Redesigning a nanobody against UPF0122 protein JM47_00055

The target is UPF0122 protein JM47_00055 from Ureaplasma diversum: MQTLDNLLYWIELFDSYFNLLTKRQVEYFRLHFFDDLSFTEIAEHLNVSKAAAFDGVEKVKKLLLKYEAALNLTIKRMKREQLYLTIEDQELVAKLKELD

The starting nanobody, numbered sequentially along the chain: QVQLQESGGGLVQAGGSLRLSCTTSGLTSVLLTMSWFRQAPGEEREFVGAISTKDGSTDYADSVKGRFTISRDNAKNTFYLQMNSLKTEDTAVYYCAAAPIFPSRSADEYAYWGQGTQVTVSS

All structures and outcomes here come from computer prediction, not from measurements at the bench.

The first candidate makes two swaps in the nanobody, L32K and F102S, and is predicted to bind better than the starting sequence. In CDR1, L32 has no steady partner, whereas K32 forms a salt bridge with target D5. In CDR3, F102 rests against target Q2 and D5, whereas S102 hydrogen-bonds to D5 through both backbone and side chain. An aspartate plausibly prefers these polar partners, though the credit can't be divided. This becomes the parent sequence, the best so far, on which new swaps are made.

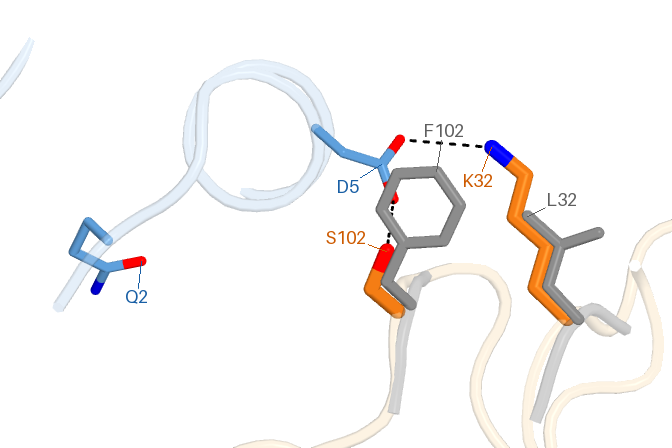
F102S and L32K, with old side chains in gray, new ones in orange, and target Q2 and D5 in blue. The close-ups each come from a single predicted structure, whose polar contacts are dashed; some don't hold up in repeat predictions, and the text doesn't count them.

Next to the parent sequence, the I101L and S102P candidate is predicted to bind far worse. I101 sits against target Y9, and S102 holds target D5. The variant has no reliable pose to inspect, but proline lacks both a hydroxyl and a backbone NH, so it probably can't replace serine's hydrogen bonds. Neither swap is kept.

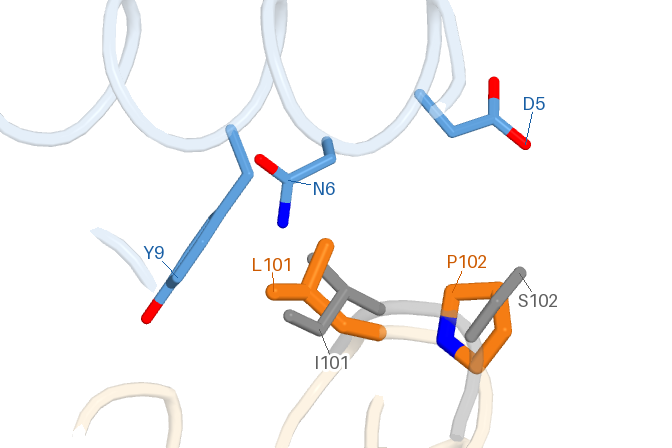
I101L and S102P near target D5, N6 and Y9.

What D108Y and E109R do in the model, basically, is cut binding sharply. In the parent's CDR3, D108 lies near the like-charged target E58, and E109 leans on target W10. Removing a repulsion sounds helpful, but this pair also adds bulk and reverses a charge. With no trustworthy pose, the cause stays open, and the parent stands.

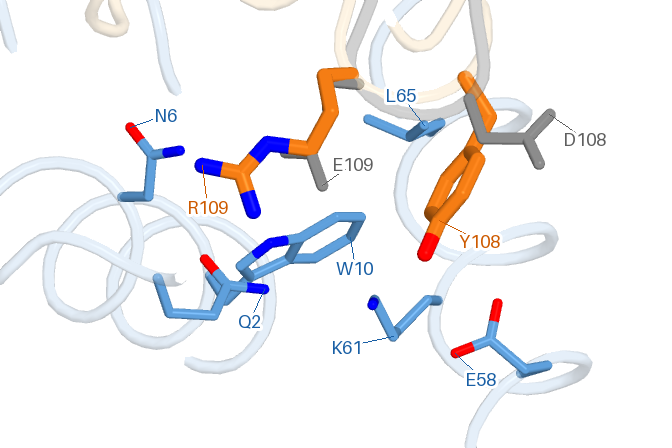
D108Y and E109R laid onto the parent's pose, near target W10, E58 and K61.

Per the model, binding moves upward after L27V, K54S and I101T. In CDR1, V27 keeps leucine's contacts with target I75 and K79 but lets go of K76. Position 54, in CDR2, has no steady partner either way. T101 touches target D5 and N6 as well as Y9, so a small polar residue may suit that partly polar patch. All three carry forward.

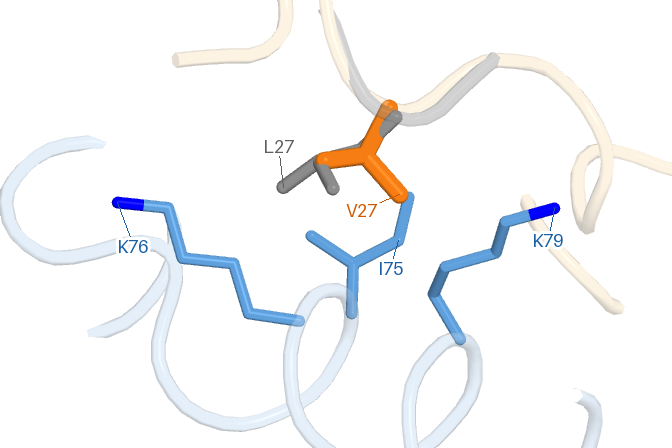
L27V beside target I75, K76 and K79.

Scoring V30I with E109P suggests much poorer binding, so both are dropped. V30, in CDR1, nestles against target I75, M78, K79 and Q82. E109 now hydrogen-bonds to target W10, lies against it and forms a salt bridge with target K61. The model can't place the variant with confidence, but proline could supply neither of those side-chain bonds.

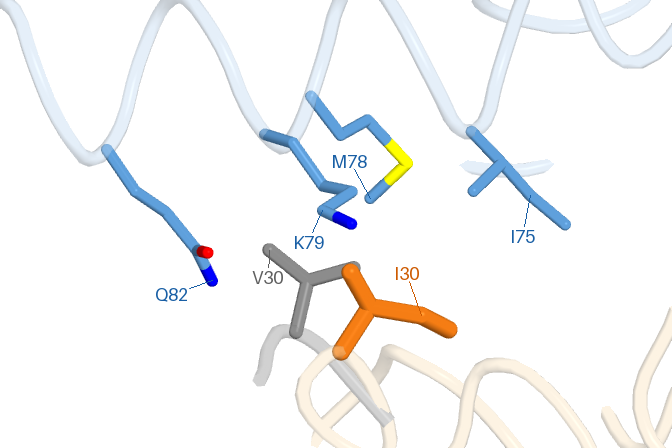
V30I among target I75, M78, K79 and Q82.

Judged against the parent sequence, S29D and D108L confer improved predicted binding. In CDR1, serine's hydrogen bond to target K79 becomes a salt bridge from D29, with added packing. L108 removes the negative charge near target E58 and rests on target K62, whose long aliphatic stem can suit a leucine. Either swap could explain the gain, and both join the parent.

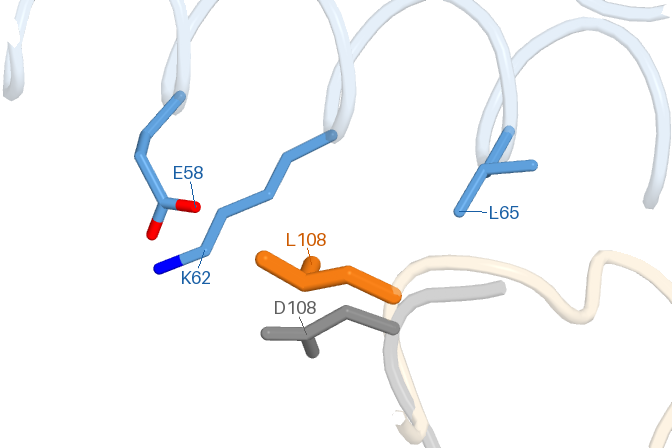
D108L near target E58, K62 and L65.

The T101S and E109D candidate is expected to bind worse than the parent. S101 gains a hydrogen bond to target N6 and stays against Y9, but loses D5. D109 keeps the hydrogen bond to target W10 while losing both the packing there and the salt bridge to K61. Each side chain is one carbon smaller, and reach seems to matter. The parent stays.

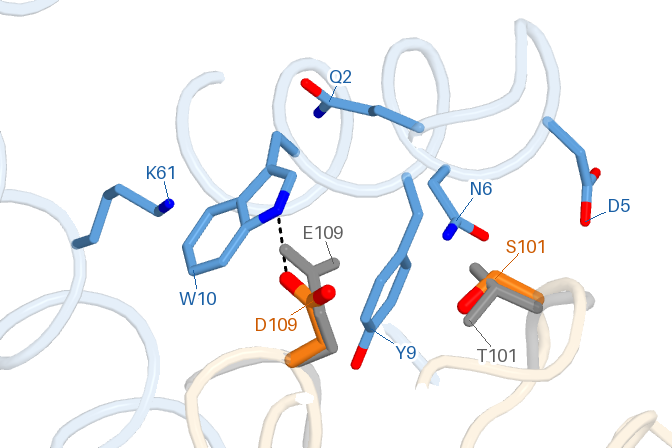
T101S and E109D with target D5, N6, Y9, W10 and K61.

Basically, L108Y and Y110R reduce modelled binding by a wide margin. L108 lies on target K62, while Y110, also in CDR3, only grazes target L65. No dependable pose emerges. This is the second losing candidate with tyrosine at 108, but a companion swap clouds the reading both times, and neither swap is retained.

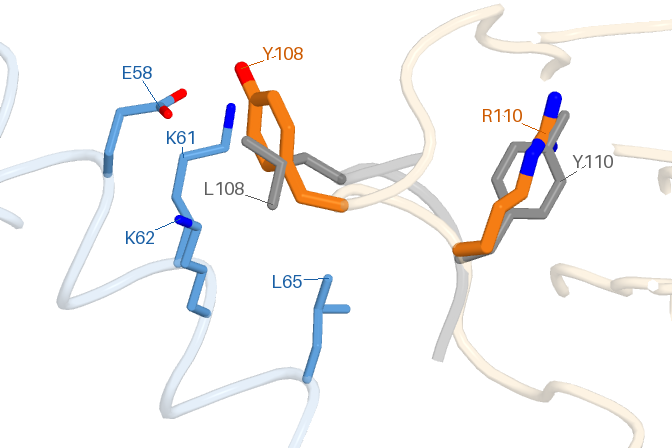
L108Y and Y110R laid onto the parent's pose, near target E58, K61, K62 and L65.

After D29Y, L108I and Y110F, predicted binding moves steeply downward, and the parent is unchanged. The variant's placement is uncertain. The swaps at 108 and 110, by target K62 and L65, are chemically mild, whereas Y29 gives up the charge that pairs with target K79. That makes it a natural suspect, without clearing the others.

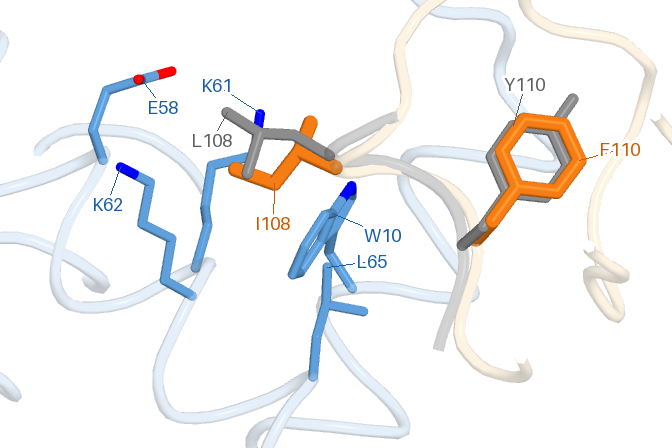
L108I and Y110F laid onto the parent's pose, near target K61, K62 and L65.

Scoring V30T with S102G points to far poorer binding. T30 still meets target I75 and K79 but loses Q82, and it brings a hydroxyl to a largely greasy contact. G102 keeps only the backbone hydrogen bond to target D5. Elsewhere, the nanobody's Q1 loses its hydrogen bond to target N72. These small losses may add up, and the candidate is set aside.

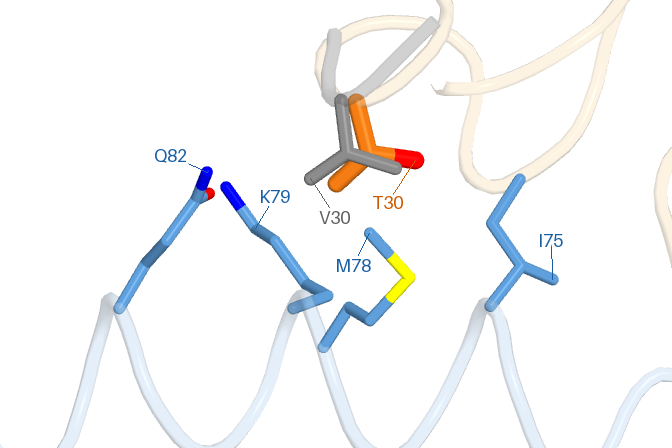
V30T among target I75, M78, K79 and Q82.

Against the parent sequence, S102G and Y112E confer greatly diminished predicted binding. Y112, in CDR3, hydrogen-bonds to target Y9 and E68 and packs against E68 and I75. There is no credible new pose, but glutamate would remove the ring and put a negative charge by E68, while glycine again removes the hydroxyl that holds target D5. Both are discarded.

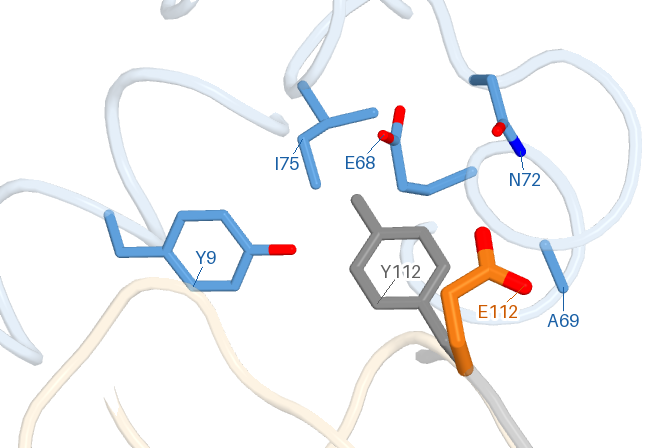
Y112E laid onto the parent's pose, near target Y9, E68, N72 and I75.

The A111Y and Y112L candidate also binds far worse than the parent in the prediction, and isn't kept. A111 fits against target L65 and E68, where a tyrosine may be too large. Leucine at 112 can't make tyrosine's hydrogen bonds to target Y9 and E68. Both explanations are inferences, since the model settles on no convincing pose.

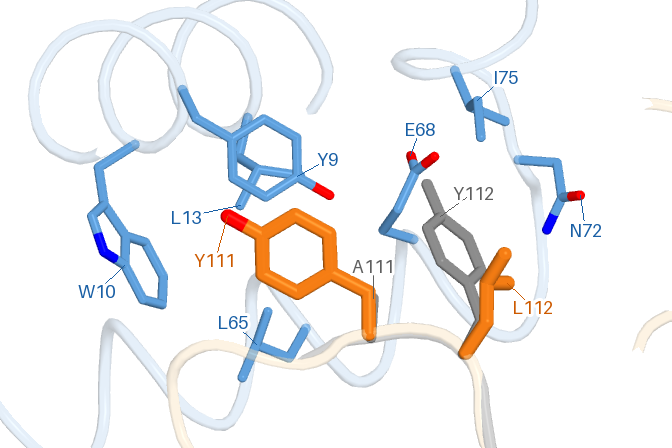
A111Y and Y112L laid onto the parent's pose, near target Y9, L65, E68 and I75.

What V30I and T101V do is leave predicted binding about where it was. I30 keeps target I75 and K79 and trades Q82 for M78. V101, shaped much like threonine, keeps target D5 and Y9 but loses N6. Unless opposing effects cancel, both are tolerated, which points to E109P as the likelier problem in the earlier V30I candidate. The parent stays in place.

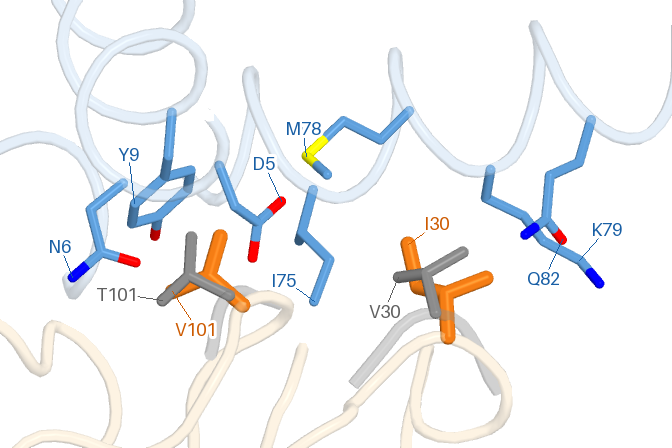
V30I and T101V with target D5, N6, Y9, I75, M78, K79 and Q82.

Per the model, binding falls a long way after L31Y, Y110M and Y112T. The nanobody docks differently: position 31 in CDR1 moves from target I75 to L65, M110 makes a backbone hydrogen bond to target N6, and T112 merely brushes target T3, L4 and D5. Losing the Y112 network may help dislodge the original pose, and the new contacts apparently don't compensate. None of this carries forward.

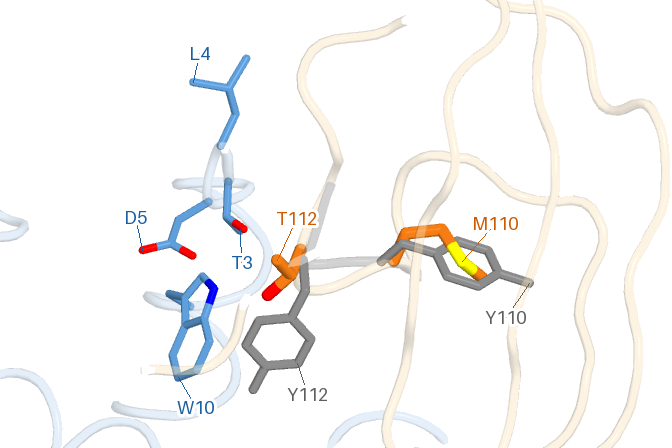
Y110M and Y112T, with the old binder laid onto the new pose, near target T3, L4, D5 and W10.

Scoring L31V, K32R and S104D suggests much weaker binding, so the parent remains. Valine shortens the side chain that reaches target I75, and arginine keeps the charge facing target D5 but changes its geometry. S104, in CDR3, skims target N6, so aspartate there could add negative charge near D5. Without a reliable pose, these possibilities can't be separated.

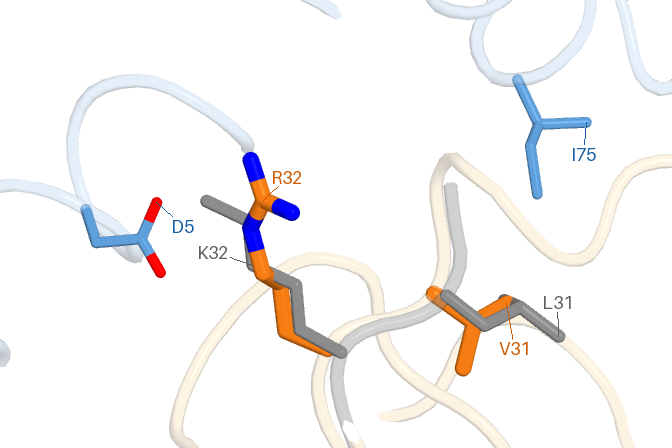
L31V and K32R laid onto the parent's pose, near target D5 and I75.

Judged against the parent, V27W, S104Y and L108R confer sharply diminished predicted binding. Yet W27 adds target K76 to I75 and K79, and Y104 touches target Q2 and hydrogen-bonds to the backbone of T3. R108 trades packing on target K62 for a salt bridge with E58. Elsewhere, E109 stops packing on target W10. The contacts don't readily explain so large a drop, and the swaps are dropped.

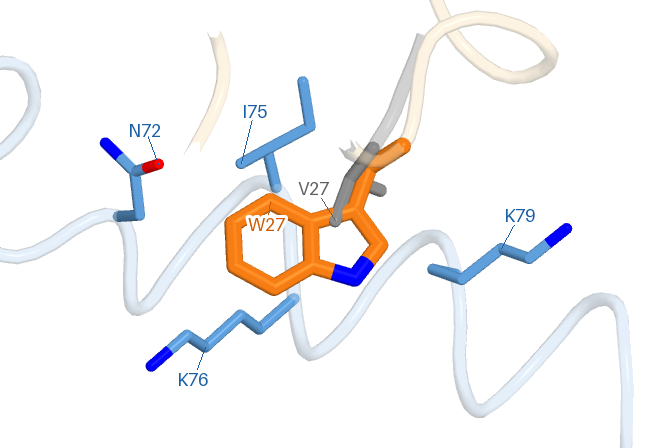
V27W beside target N72, I75, K76 and K79.

Next to the parent, the L31Y and E109I candidate is predicted to bind far worse and is passed over. Its pose is unresolved. Tyrosine may crowd the spot where L31 meets target I75, and isoleucine can neither hydrogen-bond to target W10 through its side chain nor pair with K61.

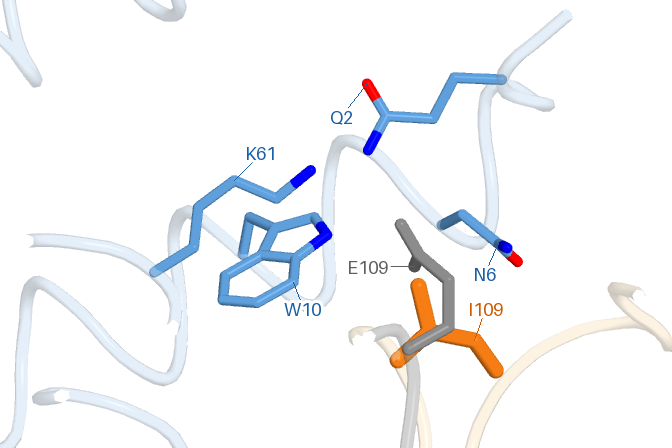
E109I laid onto the parent's pose, near target N6, W10 and K61.

What D29S and S102V do, basically, is reduce computed binding severely. S29 falls back from a salt bridge to a hydrogen bond with target K79. V102 touches target D5 and keeps its backbone bond, but loses the side-chain one, and neighboring T101 slips off D5. Two polar anchors weaken together, which probably explains the loss. Neither swap is kept.

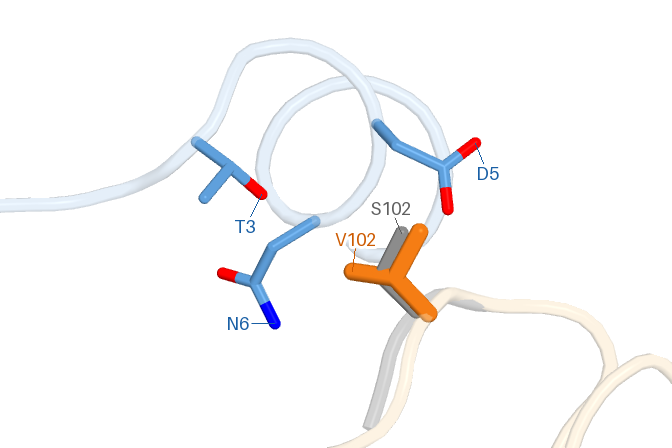
S102V beside target T3, D5 and N6.

The best design overall therefore carries L27V, S29D, L32K, K54S, I101T, F102S and D108L. It has a confidently modelled interface and is predicted to bind far better than the start.

Its sequence is: QVQLQESGGGLVQAGGSLRLSCTTSGVTDVLKTMSWFRQAPGEEREFVGAISTSDGSTDYADSVKGRFTISRDNAKNTFYLQMNSLKTEDTAVYYCAAAPTSPSRSALEYAYWGQGTQVTVSS

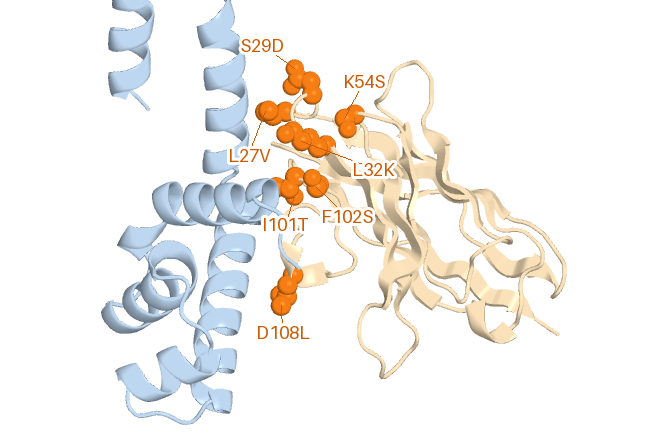
The final complex, with the target in pale blue, the nanobody in pale orange and the side chains that differ from the start as orange spheres.

So what does this target want? Every candidate combines swaps, so individual preferences are inferred. The predictions favor polar partners matched to its charges: lysine at nanobody position 32 and serine at 102 for target D5, aspartate at 29 for target K79, and a full-length glutamate at 109 for target W10 and K61. They also favor tyrosine at 112, linking target Y9, E68 and I75.

Around those anchors, the predictions favor modest side chains. The nanobody's V27, V30 and L31 cover target I75, with isoleucine apparently acceptable at 30. P100 and a threonine or valine at 101 meet target Y9, L108 rests on target K62, and A111 fits against target L65 and E68. The nanobody's Q1 and V2, never varied, hold target N72.

The things to avoid, by these predictions, are replacing S102, E109 or Y112, giving up the charge at 29, and adding bulky aromatics at 27, 31, 108 or 111. Every candidate that does so fares worse, even when it gains new contacts.